# Fitting a minibinder to MxaH, side chain by side chain

A tryptophan sits on a loop of MxaH, a protein from Alphaproteobacteria, offering its broad ring to a site that also holds arginines, acidic side chains and nonpolar patches. Here a 66-residue minibinder was varied against that site, with each candidate made from the running best. Every structure and every effect on binding described below came from computation, and none from an experiment.

Target sequence (possibly a single domain): MPRLTRRCLGGSLLMLLGAGSLAACGDEADEPQRKIVSVNQPAQLPKWLTVKDVIEPSLWLRSREVGRLALPSDPEVDRLRRAMHQATLRFFEEPRMIANRTAQTADMLAEAHQPERYVDIMTGMVDVADATVSKKAYGDMVQHYLNLRKEGMDRTAALDSLTASYKAENSQK

Starting binder: DFLDQFSDFGSPRSRRKALRELRERFGKDPLARYFIREMRQAFEAGDPELFRVYFEDLAEFMEKRQ

The starting binder met MxaH mainly through its second and third helices. On helix 2, Tyr34 lay against the target's Phe92 and Glu93, Phe35 met Met97, and Arg37 and Glu38 paired with Asp140 and Arg101. On helix 3, Leu50 rested against that target tryptophan, Trp48, while Tyr54 hydrogen-bonded to Gln104 and Asp57 paired with Arg96.

## 1. G46N and D57F

Computed binding went down sharply with G46N and D57F. The binder's Phe57 spread across the target's Thr50, Val51, Glu94, Arg96 and Met97, but the salt bridge to Arg96 disappeared and the binder shifted. Loop position 46 made no lasting contact either way. The added bulk probably could not repay the lost charge pair, though removing a flexible glycine may also have hurt.

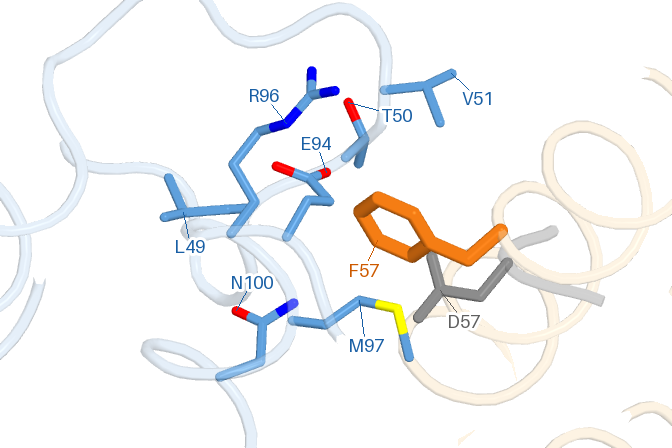
D57F, with the old side chain in gray, the new one in orange, and target residues including Val51, Arg96 and Met97 in blue. The close-ups each come from a single predicted structure, whose polar contacts are dashed; only those that persist from model to model count as bonds in the text.

## 2. R15K, F43R and D57L

The predicted effect of R15K, F43R and D57L was strongly negative, and the binder could not be placed reliably. Of these positions, only Asp57 had steadily touched MxaH, and leucine cannot reproduce its attraction to the target's Arg96. Putting a charge in place of Phe43 may also have disturbed the binder's fold.

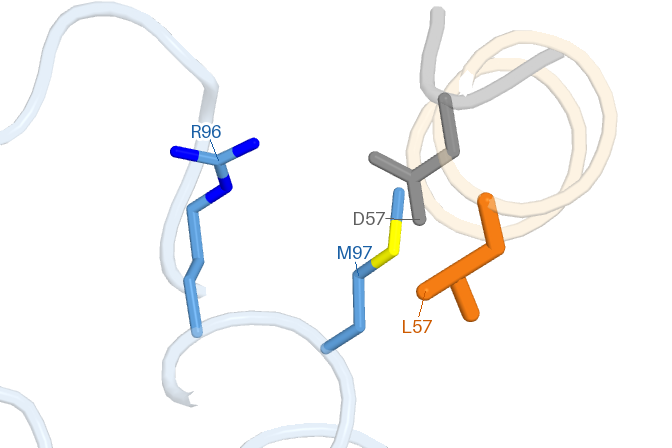
D57L beside the target's Arg96 and Met97.

## 3. P48N, L50N and K64R

Together, P48N, L50N and K64R, all on helix 3, were predicted to destabilize the complex severely. No trustworthy arrangement emerged, leaving only the old contacts as clues. Arginine preserved the charge that Lys64 had offered the target's Glu94, so a likelier liability was polar asparagine where Leu50 had covered the target's Trp48.

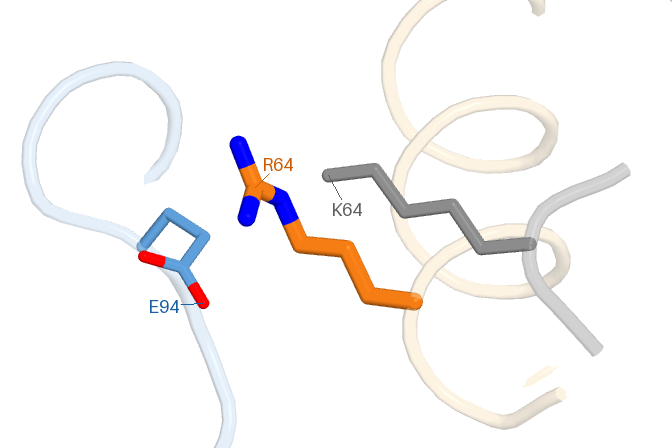
K64R with the target's Glu94.

## 4. R15N and A42S

With R15N and A42S, computed binding went far down, and the binder's position became uncertain. Arg15 on helix 1 had no steady partner, and Ala42 on helix 2 had only grazed the target's Gln104. The contacts did not explain this loss.

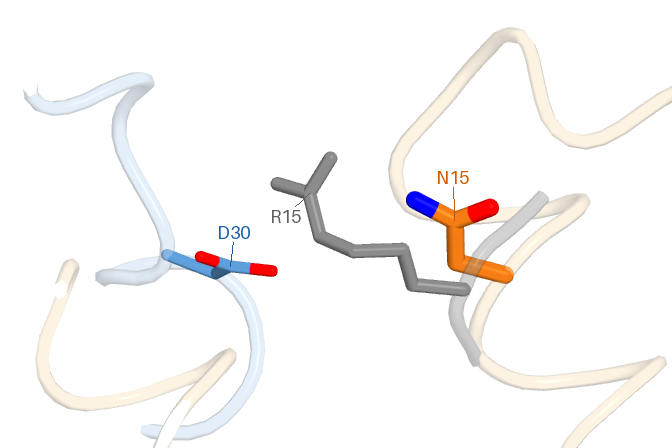
R15N and the target's Asp30, with the candidate overlaid on the earlier design's pose.

## 5. Y34F, L50F and D57V

Y34F, L50F and D57V had a strongly negative predicted effect, with no dependable model of the complex. The binder lost the Tyr34 hydroxyl, a hydrogen-bonding group beside the target's Glu93 and Gly139, as well as the charge facing Arg96. It also gained bulk at the position facing Trp48. Any of these could have mattered.

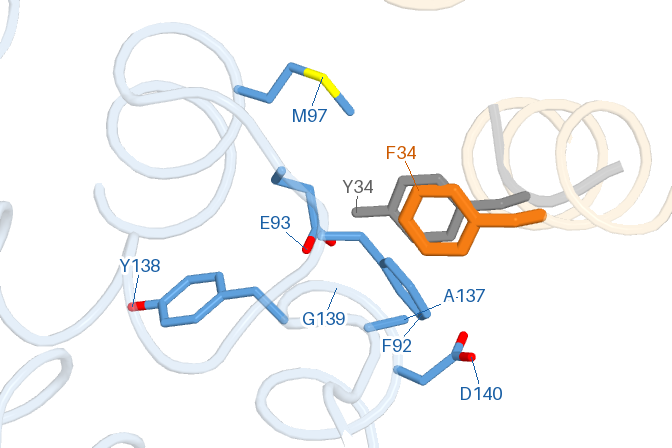
Y34F among target residues including Phe92, Glu93, Gly139 and Asp140.

## 6. L50V and Y54H

The pair L50V and Y54H was predicted to destabilize the complex greatly. The shorter Val50 still reached the target's Trp48 but no longer Gln104, and His54 hydrogen-bonded to Arg101 instead of Gln104. The binder moved, and its Tyr34 left the target's Phe92 and Glu93. Changes on helix 3 thus seemed able to loosen helix 2.

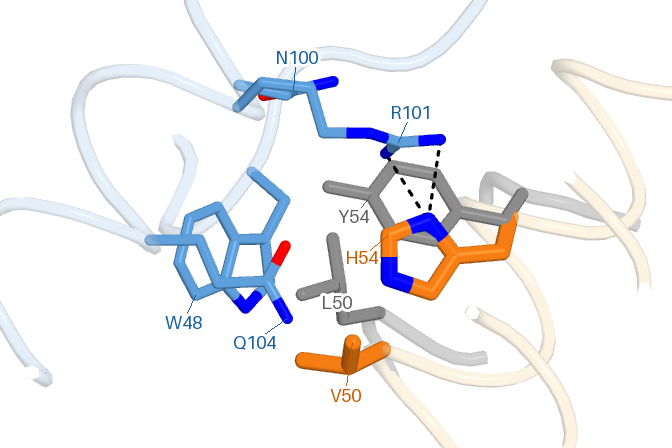
Y54H and L50V near the target's Trp48, Asn100, Arg101 and Gln104.

## 7. R15Y and Y34H

Computed binding went down steeply for R15Y with Y34H. Position 15 still had no steady partner. His34 stayed against the target's Ala137, Gly139 and Asp140 and hydrogen-bonded to Asp140, but lost Phe92, Glu93 and the bond to the Gly139 backbone. Histidine was plausibly too short to span the patch as tyrosine had.

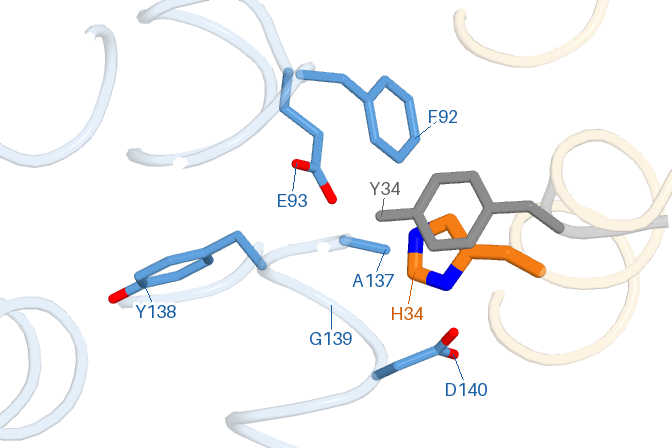
Y34H with target residues including Phe92, Glu93, Ala137 and Asp140.

## 8. E38Q and D47E

For E38Q and D47E, the predicted effect was positive, and this candidate became the running best. Gln38 replaced a salt bridge to the target's Arg101 with a hydrogen bond, and as the binder resettled, its Gln41 bonded to that arginine too. In the binder's loop, Glu47 kept the pairing with the target's Lys47 but let go of Trp48. Neutral amides may have suited Arg101 well, although neither substitution was tested alone.

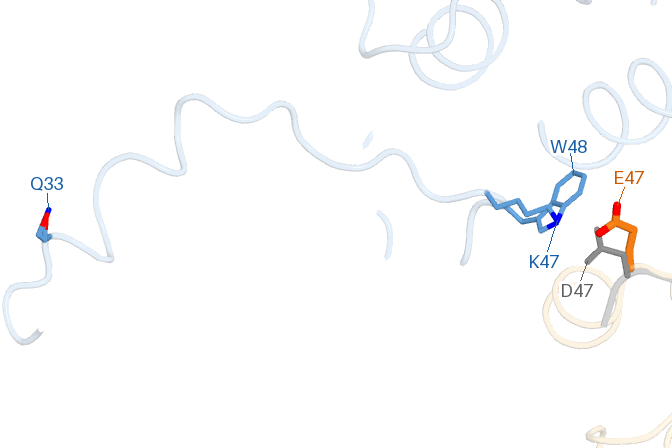
D47E beside the target's Gln33, Lys47 and Trp48.

## 9. F35L, E47K and D57L

F35L, E47K and D57L sent computed binding far down, leaving no reliable placement. The substitutions at 47 and 57 removed the acidic partners of the target's Lys47 and Arg96, and the new lysine may have been repelled. Position 35 also lost the ring that had lain against the target's Phe92 and Met97.

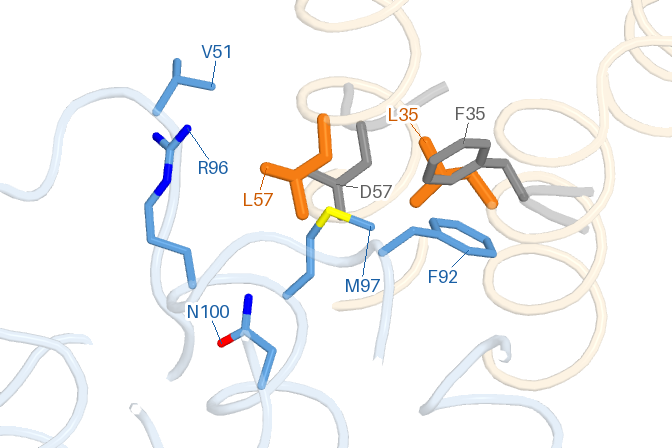
D57L and F35L with target residues including Phe92, Arg96 and Met97.

## 10. F35Y, Q38L and E49K

The combination of F35Y, Q38L and E49K was predicted to destabilize the complex markedly. Tyr35 only skimmed the target's Glu93 and Met97, Leu38 touched Arg101 without a hydrogen bond, and Lys49 remained peripheral. In the shifted complex, the binder's Leu31 and Tyr34 also came away from the target's Phe92, suggesting a poorer fit over that nonpolar patch.

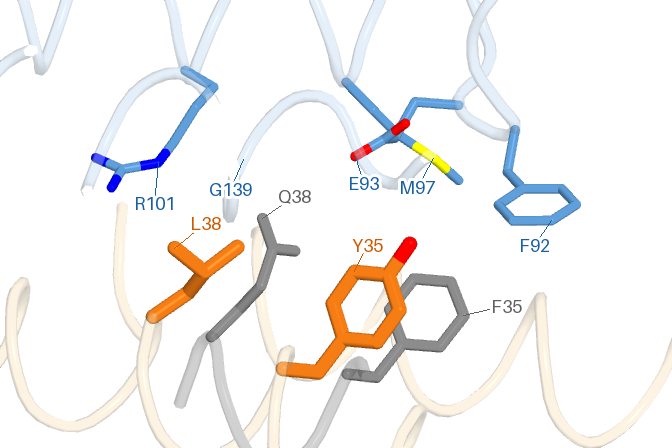
F35Y and Q38L near target residues including Phe92, Met97 and Arg101.

## 11. R25E and E47N

Computed binding was essentially unchanged by R25E and E47N, so the running best stood. Position 25 on helix 1 had no steady contact. Asn47 gave up the salt bridge to the target's Lys47, but the binder's Glu49 took it over, which may explain the even trade.

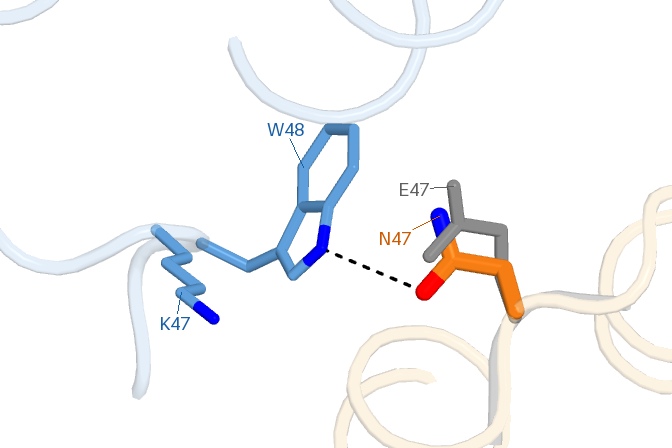
E47N beside the target's Lys47 and Trp48.

## 12. A45I and L50I

The predicted effect of A45I with L50I was about neutral, and neither was kept. Ile45 on helix 2 reached the target's Gln104 and Met108, while Ile50 preserved leucine's contacts with Trp48 and Gln104. A similarly sized branched chain seemed acceptable at 50, and the extra contact at 45 brought no net gain.

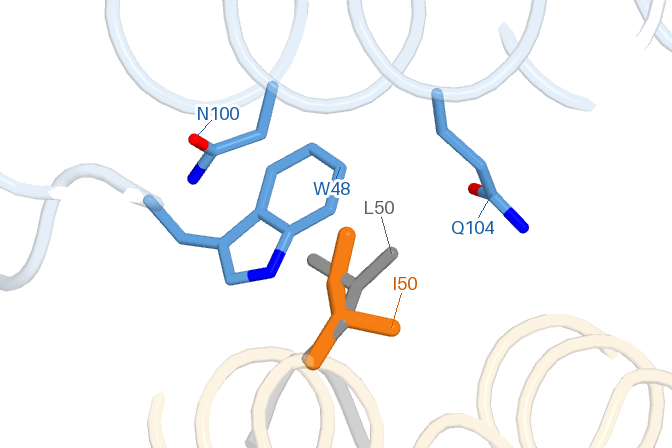
L50I with the target's Trp48, Asn100 and Gln104.

## 13. E47V and L50M

E47V and L50M had a large negative predicted effect. Val47 lost touch with the target's Lys47, and Met50 kept Trp48 but traded Gln104 for Asn100 as the binder moved. The binder's Glu49 picked up Lys47, as in candidate 11, so the lost charge pair alone seemed an unlikely cause. Methionine's shape or valine's effect on the loop may have mattered more.

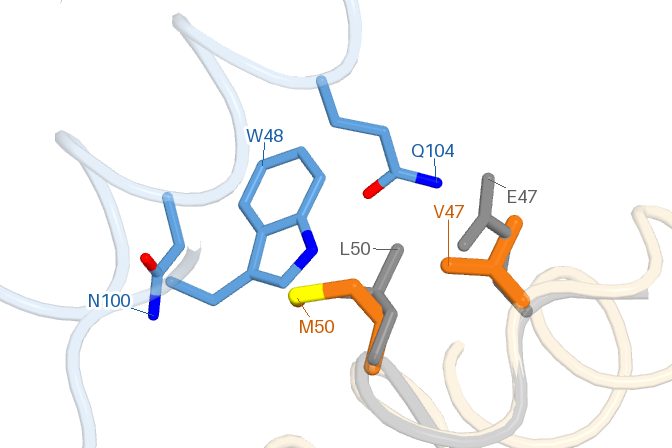
L50M and E47V near the target's Trp48, Asn100 and Gln104, with the old binder overlaid on the new pose.

## 14. Q41N and E56Q

Q41N and E56Q left computed binding roughly level and were not carried forward. The shorter Asn41 hydrogen-bonded to the target's Gln143 instead of Arg101, and a shift let the binder's Gln38 bond to Asp140. Position 56 on helix 3 merely brushed the target's Thr50 in either form. One polar network apparently served as well as another.

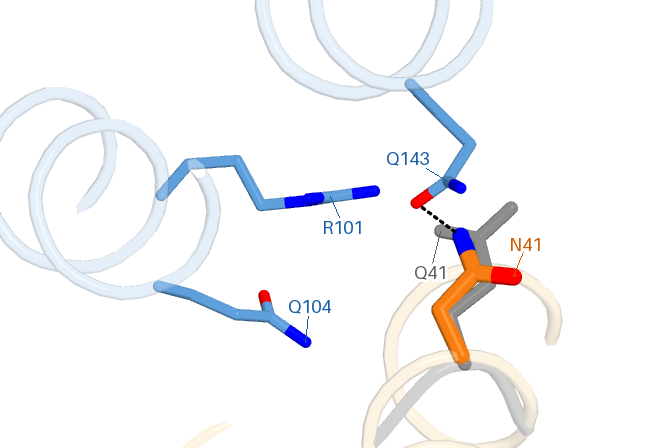
Q41N with the target's Arg101, Gln104 and Gln143, the old binder superimposed on the new pose.

## 15. F35A, A42P and E60D

The candidate carrying F35A, A42P and E60D was predicted to destabilize the complex severely. Ala35 no longer reached the target's Met97, and Asp60 on helix 3 sat near the like-charged Glu94. Pro42 made no steady contact, but proline can distort a helix. The binder shifted, and its Tyr34 lost the hydrogen bonds to the target's Glu93 and Gly139.

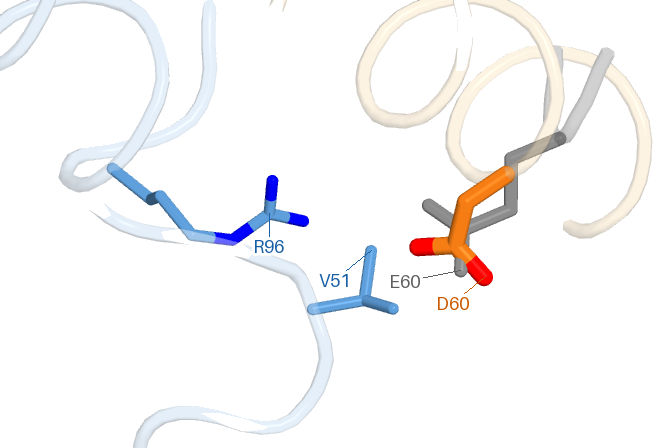
E60D beside the target's Val51 and Arg96.

## 16. F35L, Q41E and D57E

Under F35L, Q41E and D57E, computed binding went down a long way. Glu57 kept the salt bridge to the target's Arg96. Glu41 formed one with Arg101 but also came close to the negative Asp140. The binder moved, and neither Leu35 nor Tyr34 retained the target's Phe92. Repulsion and lost aromatic contact could each have outweighed the new charge pair.

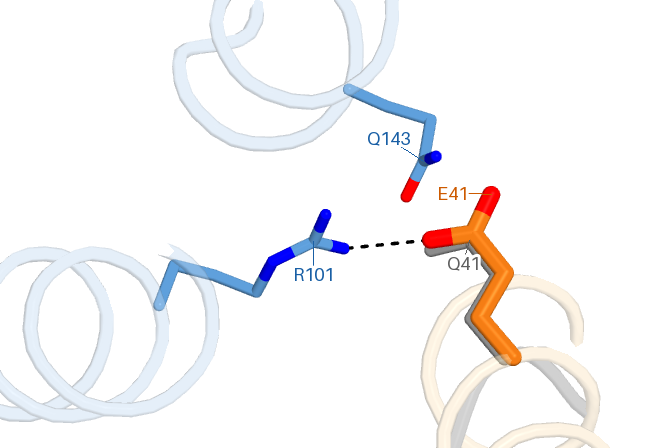
Q41E near the target's Arg101 and Gln143, with the old binder overlaid on the new pose.

## 17. R25E, E47N and Y54F

R25E, E47N and Y54F were predicted to stabilize the complex, and all three entered the running best. The first two had been neutral in candidate 11, which pointed to Y54F as the source of the gain in this background.

Without its hydroxyl, the ring left the target's Gln104 and lay against Arg101, whose flat charged group and hydrocarbon stem can both suit an aromatic neighbor. His54 had also reached Arg101 in candidate 6, alongside L50V, so a nonpolar ring may have mattered more than the contact itself. Elsewhere, the binder's Gln38, Glu49 and Leu50 gained the target's Asp140, Lys47 and Asn100, respectively, while Tyr34 released Gly139.

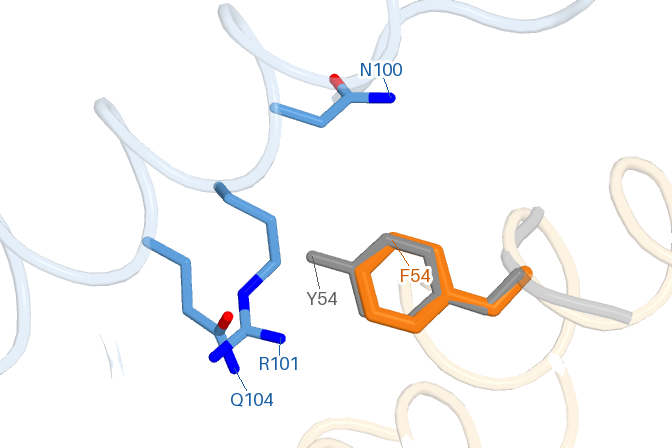
Y54F with the target's Asn100, Arg101 and Gln104.

## 18. K17R, Q41S and M62W

K17R, Q41S and M62W made little difference to computed binding and were not retained. Ser41 hydrogen-bonded to the target's Gln104 in place of glutamine's contacts with Arg101 and Gln143, again suggesting room for different neutral polar groups. Positions 17 and 62, on helices 1 and 3, made no lasting contact with MxaH.

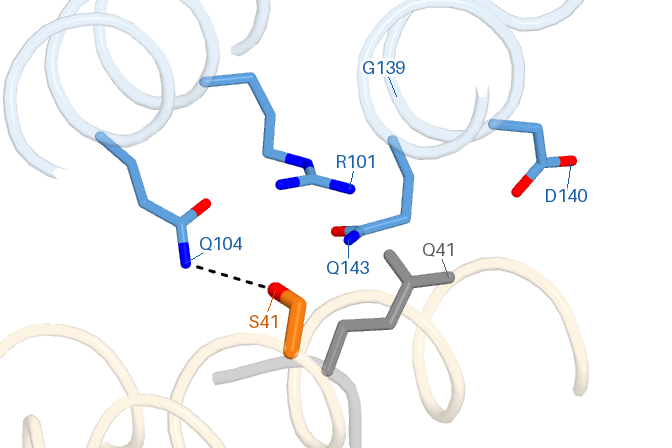
Q41S among target residues including Arg101, Gln104 and Gln143.

## The resulting design

Candidate 17 was the best overall. It differed from the start by R25E, E38Q, D47N and Y54F, and its computed binding was higher, with a confidently modelled interface.

Final binder: DFLDQFSDFGSPRSRRKALRELREEFGKDPLARYFIRQMRQAFEAGNPELFRVFFEDLAEFMEKRQ

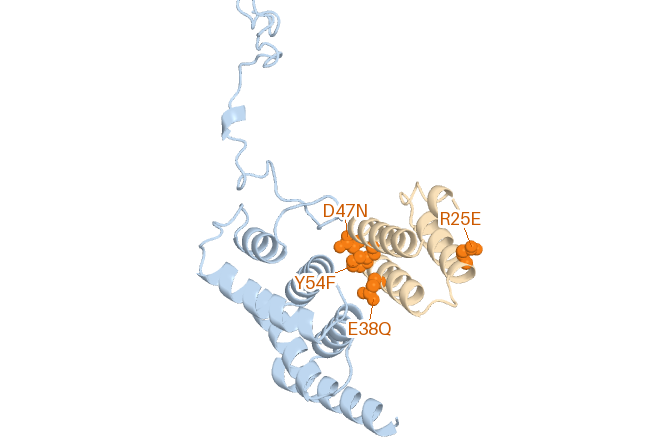
The whole final complex, with the target in pale blue, the binder in pale orange, and side chains that differ from the start as orange spheres.

## What MxaH wants from a binder

On helix 2, the predictions favored tyrosine at 34, spanning the target's Phe92, Glu93 and Asp140, and phenylalanine at 35 against Met97. Arg37 paired with the target's Asp140 but was never varied. Around the target's Arg101, they favored neutral partners: glutamine at 38, an uncharged polar residue at 41 and, on the clearest evidence, phenylalanine at 54.

Elsewhere on helix 3, they favored leucine or isoleucine at 50 against the target's Trp48, and aspartate at 57 facing Arg96. The target's Lys47 could take its acidic partner from either binder position 47 or 49.

The predictions disfavored candidates that replaced the binder's Tyr34, Phe35, Ala42 or Asp57, or that brought an acid close to the target's Asp140 or Glu94. Because those substitutions always came with others, each is a caution rather than an isolated effect.